# Shaping a minibinder against a bacterial toxin

A tryptophan, the bulkiest of side chains, stood out on a helix of our target, a bacterial toxin. The site stretched from there across a neighboring helix to the edge of a strand. All structures and outcomes here were computed, so statements about binding describe the quality of a predicted interface, untested by experiment.

The target sequence: MAKVIFRQEAINDLNDIWTYTYEKWSEKQADTYYATIKITCSGIGENPTIGKEYHGINRKLLGLTSGKHIIFYQQISNERIEIVRILHERMDLENQITY

The starting binder, 94 residues long: MPKARVSVSREVDERGREYLRVEIEDEDGMVYEVAVYDPGEGALRVAYILFRLGARDGNYEFDRSNLDPEQRALLDRIERDLEEIVEALRRASQ

Co-folded model of the target and the binder:
């Protein structure tokens, strides 16, 4: 089981998602959706190869859908997974992820 | 089990710049790493993470062992910012 580590940009993405959901619906729904994303991230730690490859952006980048968002991550080592971004599925993904 | 455990270390980035690395581990074992170059901005970001994790009313642990004055000041500022966020929410609900 790999340790799941959120990069600063992904932390910002999580906060933005929570805020948007809170403003659109409720605190309860924002908390529930946030928890759903965290459960998906835990699943990545258990099986780092579960995501879909995004070779056009980066050879190492994987993405896994959680609700309306895609969790982009990279395996840094056998013991470490880094969550790079959490972006809405309808975004132009090539322009949102930079190295 | 606390909602969050927080530690601070001094690190150097690949350009040789010093920064404070704040590491937050939640009750599920997930880690949130914040690179702090500006203590004001960094402390506030950490405080919001702690708030989202439910780490209020002392339901968190700060590792205060072996800290230099700058690291100690950062943790003190994080705690103050968190208290301010909680208090602002309390006032808005009245």
């Amino acid at each position: 089981m790999a340790k799941v580590i959120f990069r600063q940009e992904a932390i910002n993405d999580l906060n933005d998602i929570w805020t948007y959901t809170y403003e659109k619906w409720s605190e309860k729904q924002a908390d529930t959706y946030y928890a759903t994303i965290k459960i998906t991230c835990s699943g990545i730690g258990e099986n780092p190869t579960i995501g879909k490859e995004y070779h056009g952006i980066n050879r190492k980048l994987l993405g896994l859908t959680s609700g309306k968002h895609i969790i982009f991550y990279q395996q840094i080592s056998n013991e470490r997974i880094e969550i790079v971004r959490i972006l809405h599925e309808r975004m132009d993904l090539e322009n949102q992820i930079t190295y | 089990m606390p909602k969050a455990r927080v530690s601070v270390s001094r690190e150097v980035d690949e350009r040789g710049r010093e920064y404070l690395r704040v590491e937050i581990e939640d009750e599920d074992g997930m880690v949130y790493e914040v690179a702090v170059y500006d203590p004001g901005e960094g402390a506030l970001r950490v405080a919001y993470i702690l708030f989202r994790l439910g780490a209020r009313d002392g339901n968190y642990e700060f590792d205060r062992s072996n800290l230099d004055p700058e690291q100690r000041a950062l943790l003190d500022r994080i705690e103050r910012d968190l208290e301010e966020i909680v208090e602002a929410l309390r006032r808005a609900s009245q």

At the start, the binder's third strand paired with the target's backbone at Val4 and Phe6, while its first helix reached that tryptophan, Trp18. Each design was made from, and compared with, the best one so far, which we will call the parent sequence.

## 1. M30D and R52K

We begin with two swaps. Binder Met30 rested against target Phe6, Lys38, Cys41 and Ser42, and binder Arg52 lay on target Trp18. Predicted binding was sharply reduced, and no reliable complex emerged. Burying aspartate's charge was a plausible cause, but this design could not separate the swaps.

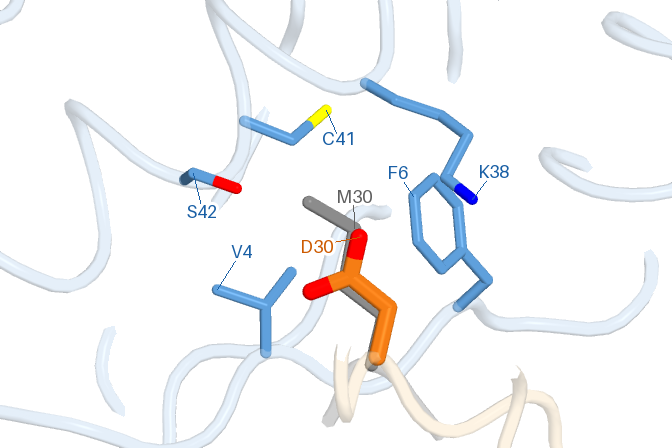
M30D beside target Val4, Phe6, Lys38, Cys41 and Ser42, with the old side chain gray, the new one orange and target residues blue. Throughout, dashed lines are the polar contacts of just the one model drawn; a bond that most other predictions lack is treated as absent in the text.

## 2. D28S

Asp28, in a binder loop, formed a salt bridge with target Lys38. With serine there, predicted binding was essentially unchanged, and the parent sequence stayed. Serine found no lasting partner, and binder Met30 lost touch with target Ser42. The bridge seemed dispensable, perhaps because binder Asp26 also paired with that lysine.

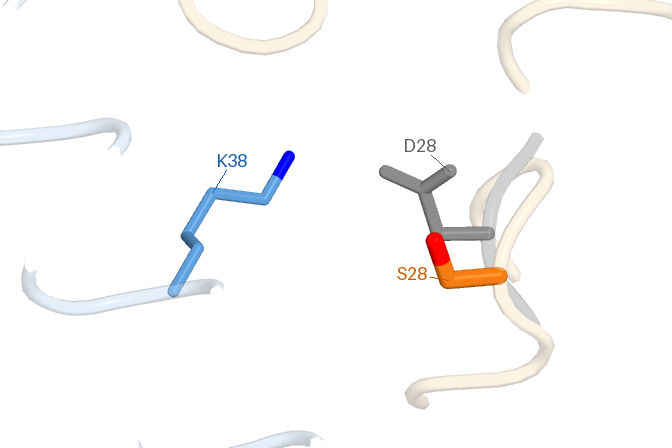
D28S with target Lys38.

## 3. M30E

This swap changed only binder Met30, the strand residue nestled against target Phe6 and Cys41. The design scored far below the parent sequence and could not be placed on the target with confidence. Glutamate has roughly methionine's reach, so the likely trouble was its charge in a largely nonpolar pocket.

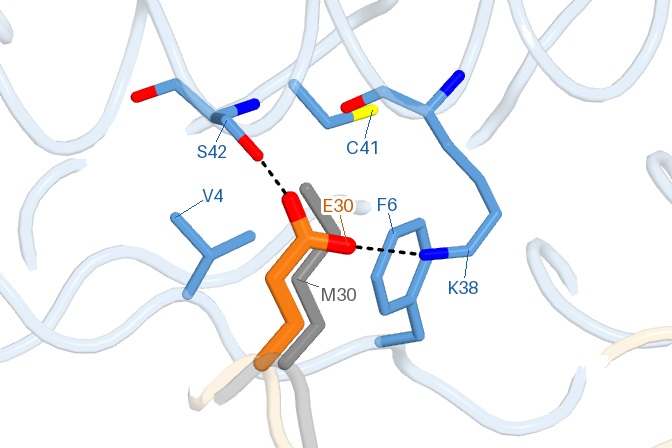
M30E among target Val4, Phe6, Lys38, Cys41 and Ser42.

## 4. D26W and A35S

Asp26, on the binder's second strand, paired with target Lys38, while Ala35, on its third, just grazed target Gln8. Together the swaps were predicted to be harmful, and the binding geometry became uncertain. Trading a salt bridge for a bulky ring may have been responsible, though neither swap was tested alone.

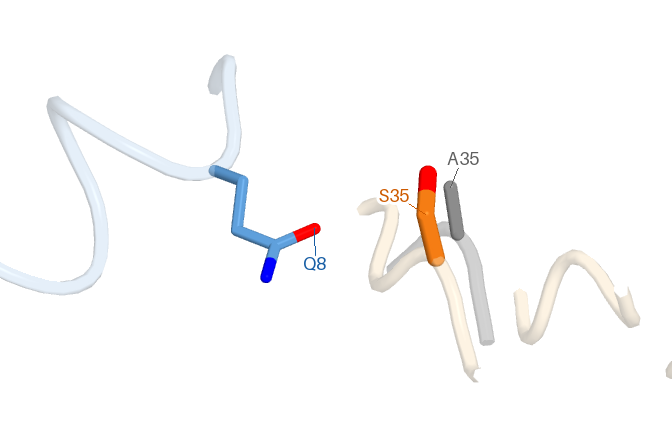
A35S with target Gln8.

## 5. V31L

Binder Val31 hydrogen-bonded through its backbone to target Val4 and Phe6, and leaned on target Lys3 and Ile5. Leucine was predicted to be harmless, but it was not kept. All those contacts persisted, as one might expect where strand pairing relies mainly on backbone atoms.

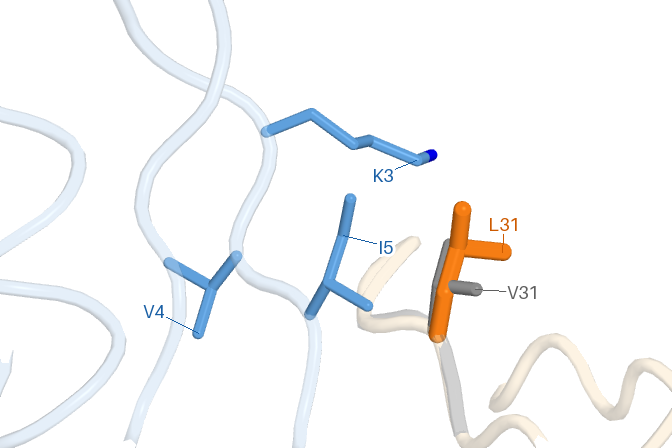
V31L alongside target Lys3, Val4 and Ile5.

## 6. R52Q

Now to the binder's first helix, where Arg52 lay against target Trp18. Glutamine improved predicted binding, and this design became the parent sequence.

Gln52 touched both Trp18 and Tyr34 of the target. Binder Leu53 gained contact with target Lys38, binder Arg56 with target Asp31, and binder Leu89 with target Tyr22, although binder Asp28 lost its salt bridge. A shorter, neutral side chain probably let the surfaces settle closer.

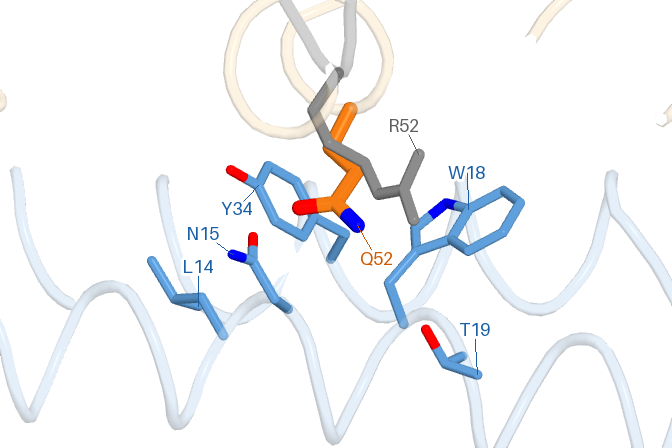
R52Q with target Leu14, Asn15, Trp18, Thr19 and Tyr34.

## 7. M30Q

What about a neutral, polar replacement for binder Met30, which now touched target Val4 as well as Phe6, Lys38, Cys41 and Ser42? This design was expected to be a weaker binder.

Glutamine still met target Phe6 and hydrogen-bonded to target Ser42 and the Lys38 backbone, while binder Gly29 lost its bond to target Lys3. Apparently the pocket tolerated an amide better than an acid, but hydrogen bonds did not repay the lost nonpolar packing.

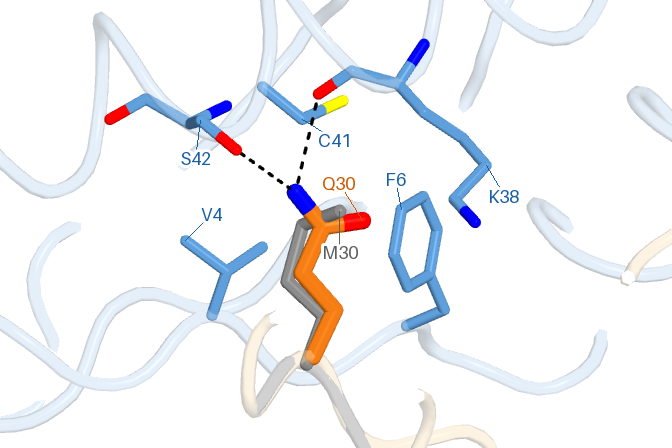
M30Q among target Val4, Phe6, Lys38, Cys41 and Ser42.

## 8. R56L

From a binder loop, Arg56 formed salt bridges with target Glu27 and Asp31. Leucine greatly reduced predicted binding. It held no stable contact, and binder Gln52, Leu53 and Leu89 let go of target Tyr34, Lys38 and Tyr22, respectively. New contacts elsewhere did not compensate, and binder Glu33 came near the like-charged target Glu82. The arginine seemed to anchor this end of the interface.

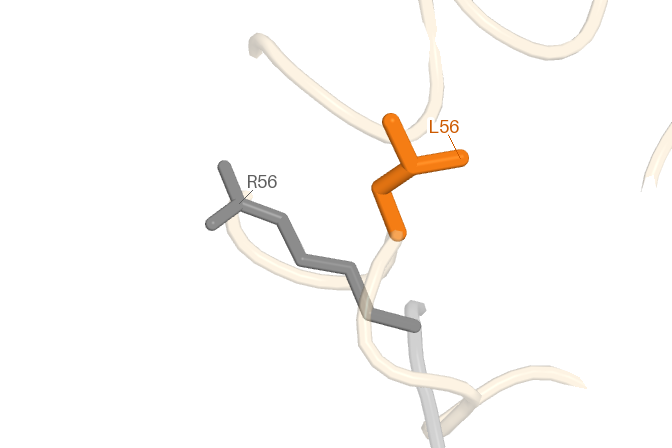
R56L with the old binder overlaid on the new pose and no target residue near enough to draw.

## 9. Q52N

This swap shortened binder Gln52, which sat against target Trp18 and Tyr34, by one carbon. The design scored below the parent sequence. Asparagine kept both aromatic neighbors and added a hydrogen bond to target Asn15. Elsewhere, binder Leu89 reached target Glu27 and binder Met30 lost target Ser42. These contacts did not readily explain the drop.

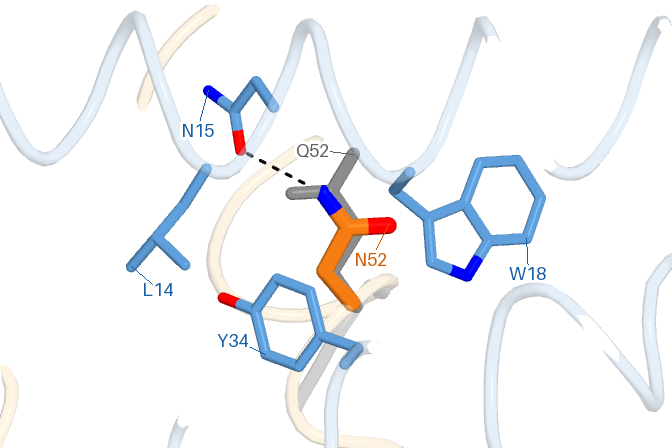
Q52N with target Leu14, Asn15, Trp18 and Tyr34.

## 10. E25Q

Glu25, on the binder's second strand, made a salt bridge with target Lys3. Glutamine, similar in shape but uncharged, was predicted to be harmful. It made no persistent contact, and the backbone of binder Gly29 also lost its bond to that lysine. The charge itself appeared to matter.

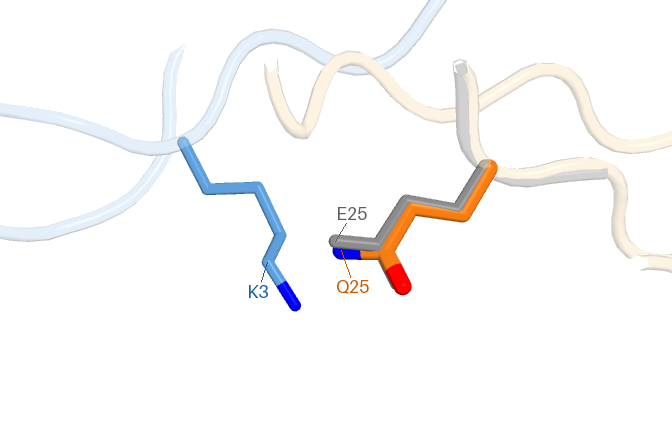
E25Q with target Lys3.

## 11. G29W and A92V

Here two small binder residues grew. Gly29 bonded through its backbone to target Lys3, and Ala92, on the second helix, brushed target Tyr22. Predicted binding fell steeply, leaving no trustworthy model of the complex. Glycine permits backbone angles that other residues resist, so tryptophan may have strained the start of the strand, but the valine could also have contributed.

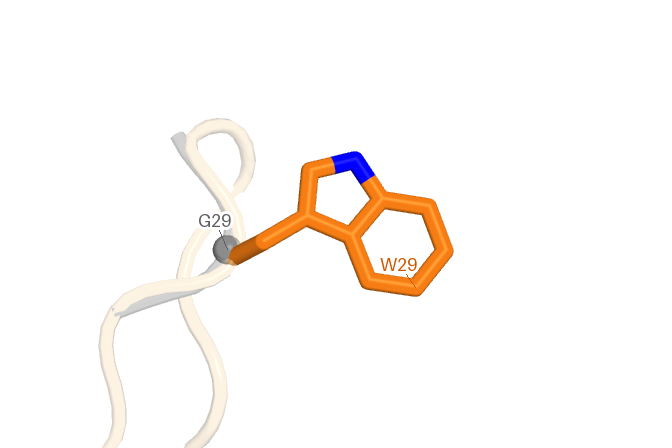
G29W, with no target residue close enough to show.

## 12. E25K

Next, the charge of binder Glu25, the partner of target Lys3, was reversed. The design was expected to be a much weaker binder, and it settled into no convincing position. Repulsion between the lysines would fit the pattern: acid ranked highest, amide lower and base lowest.

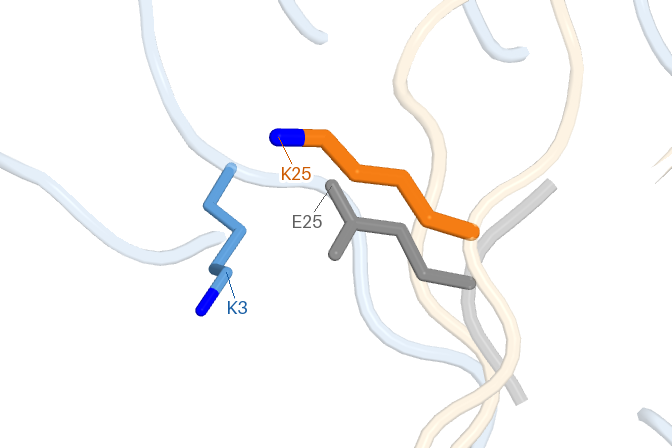
E25K with target Lys3.

## 13. R56V

A small, branched valine replaced binder Arg56, which had bridged to target Glu27 and Asp31. This design scored far below the parent sequence.

Valine did not engage the target, and binder Gly29, Phe51 and Gln52 lost contact with target Lys3, Trp18 and Tyr34, respectively. Binder Asp28 regained its salt bridge, to little avail. As with leucine, the likely cost was losing a long, positive side chain opposite an acidic patch.

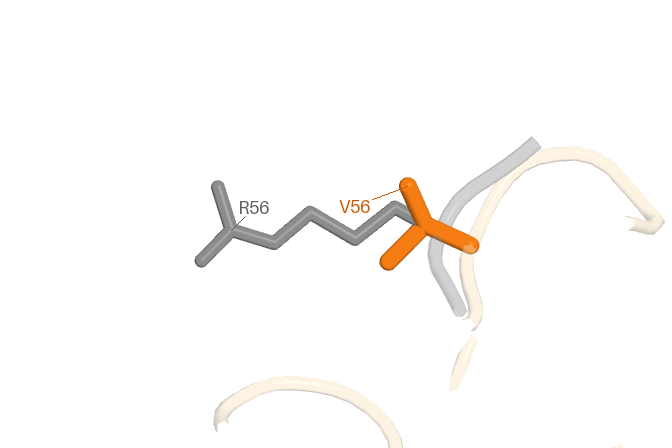
R56V with the old binder superimposed on the new pose and no target residue within drawing range.

## 14. G29Q and Y32I

Both swaps fell on the binder's third strand, where Gly29 bonded to target Lys3 and Tyr32 covered target Phe6 and Ile11. The pair was predicted to be very harmful, and no dependable structure was available to inspect. Losing glycine's flexibility, tyrosine's broad ring or both could have been the cause.

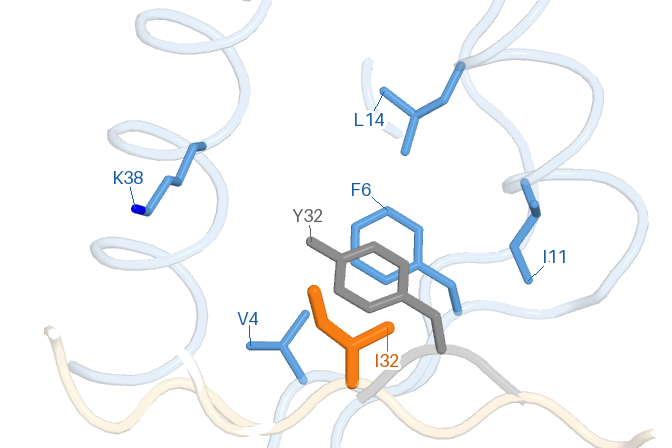
Y32I with target Val4, Phe6, Ile11, Leu14 and Lys38.

## 15. I49T

Ile49, on the binder's first helix, made a nonpolar contact with target Ile11. With the smaller, polar threonine, predicted binding was greatly improved, and the swap joined R52Q in the parent sequence.

Thr49 hydrogen-bonded to target Asn15. Binder Arg45 and Gln52 gained bonds to the same asparagine, the latter to its backbone, and Arg45 also settled against target Asn12. The hydroxyl probably helped organize a polar network that isoleucine could not join.

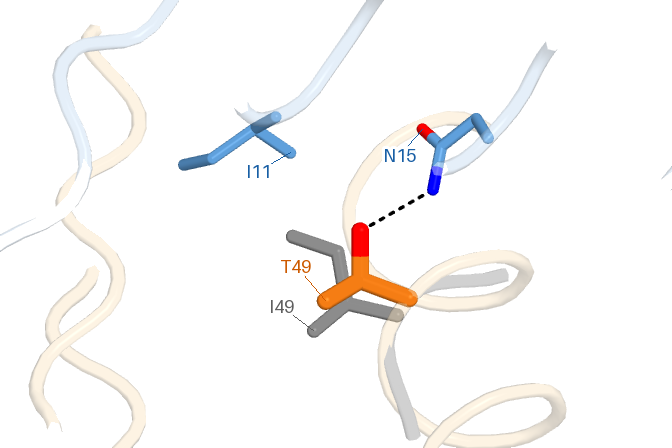
I49T with target Ile11 and Asn15.

## 16. V34L and L89F

Binder Val34, on the third strand, only skimmed target Gln8 and Ile11, while binder Leu89, on the second helix, touched target Tyr22. The design scored above the parent sequence, so both swaps were carried forward.

Leu34 now sat firmly against those same neighbors, and Phe89 reached target Trp18 as well as Tyr22. Binder Glu33 gained a backbone bond with target Phe6, and binder Tyr48 engaged target Asn15 and Thr19. The larger side chains likely filled spare room, though neither could be credited alone.

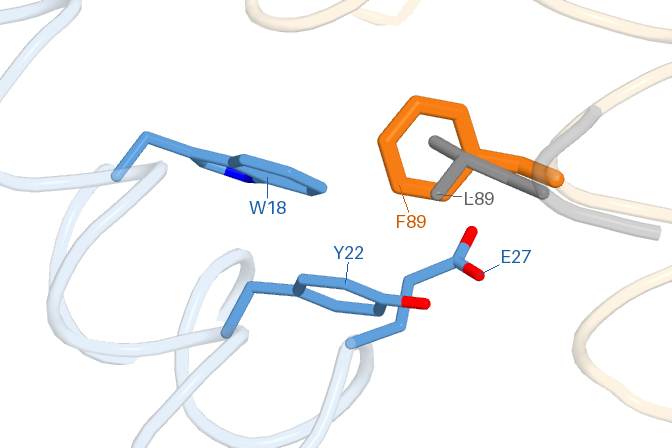
L89F with target Trp18, Tyr22 and Glu27.

## 17. R56L

Leucine replaced binder Arg56 again, in an updated parent sequence where the arginine still paired with target Glu27 and Asp31. Predicted binding was heavily reduced. Leucine found no steady partner, binder Met30 slipped from target Cys41 and Ser42, and binder Arg45 lost its bond to target Asn12. The gains elsewhere had apparently not made these salt bridges redundant.

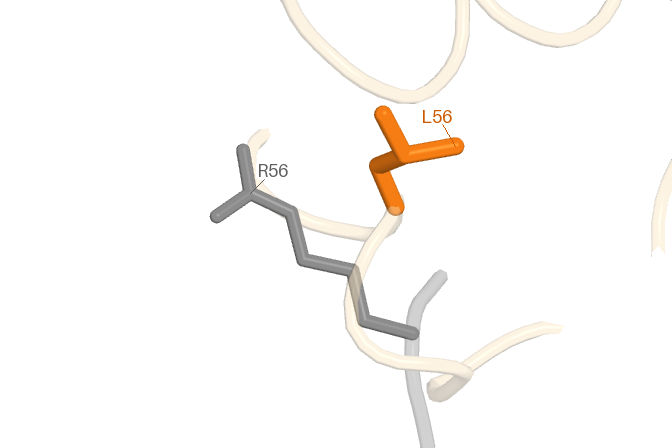
R56L with the old binder laid over the new pose and no target residue close enough to appear.

## 18. E33F and F51I

Binder Glu33 lay against target Ile5 and shared a backbone bond with target Phe6, while binder Phe51 touched target Trp18. The result was expected to be a far weaker binder.

Phe33 still met target Ile5 but lacked the backbone bond, and Ile51 fell out of contact. Binder Tyr48 also lost target Asn15 and Thr19. Both strand pairing and helix packing seemed to suffer, with each swap's share unresolved.

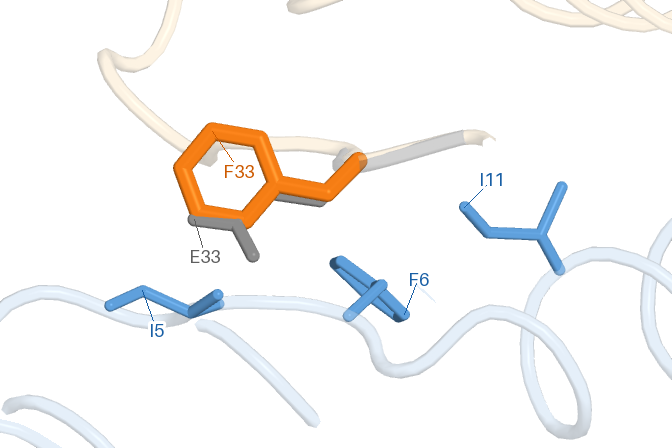
E33F with target Ile5, Phe6 and Ile11.

## What this target wants from a binder

The best was design 16, which carried V34L, I49T, R52Q and L89F. It scored far above the start and had a confidently predicted interface.

Its sequence: MPKARVSVSREVDERGREYLRVEIEDEDGMVYELAVYDPGEGALRVAYTLFQLGARDGNYEFDRSNLDPEQRALLDRIERDLEEIVEAFRRASQ

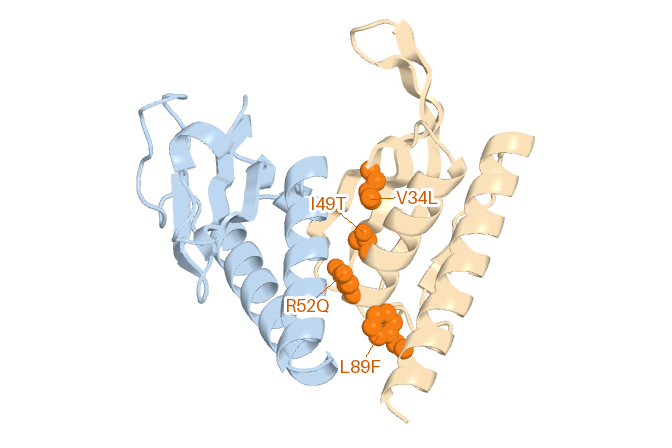
The whole final complex, with the target pale blue, the binder pale orange and side chains that differ from the start as orange spheres.

So what did the predictions favor? Along the target's strand, they favored backbone pairing through binder residues 31 and 33, with valine or leucine acceptable at 31. Next door, binder Met30 filled the pocket around target Phe6 and Cys41 better than the polar replacements tried, while binder Tyr32 and Leu34 covered target Ile11.

Along the helices, they favored a small hydroxyl at binder position 49, facing target Asn15, and glutamine over arginine or asparagine at 52. Binder Phe51 and Phe89 supplied aromatic packing against target Trp18, although neither position was tested alone. Complementary charges flanked the site, with binder Glu25 meeting target Lys3, and binder Arg56 meeting target Glu27 and Asp31. Opposite target Lys38, binder Asp26 was retained, whereas Asp28 appeared optional.

For the binder, the predictions argued against polar and especially acidic side chains at 30, a neutral or positive one at 25, and a nonpolar one at 56. More tentatively, since the evidence came from paired swaps, they favored leaving its Asp26, Gly29, Tyr32, Glu33 and Phe51 in place.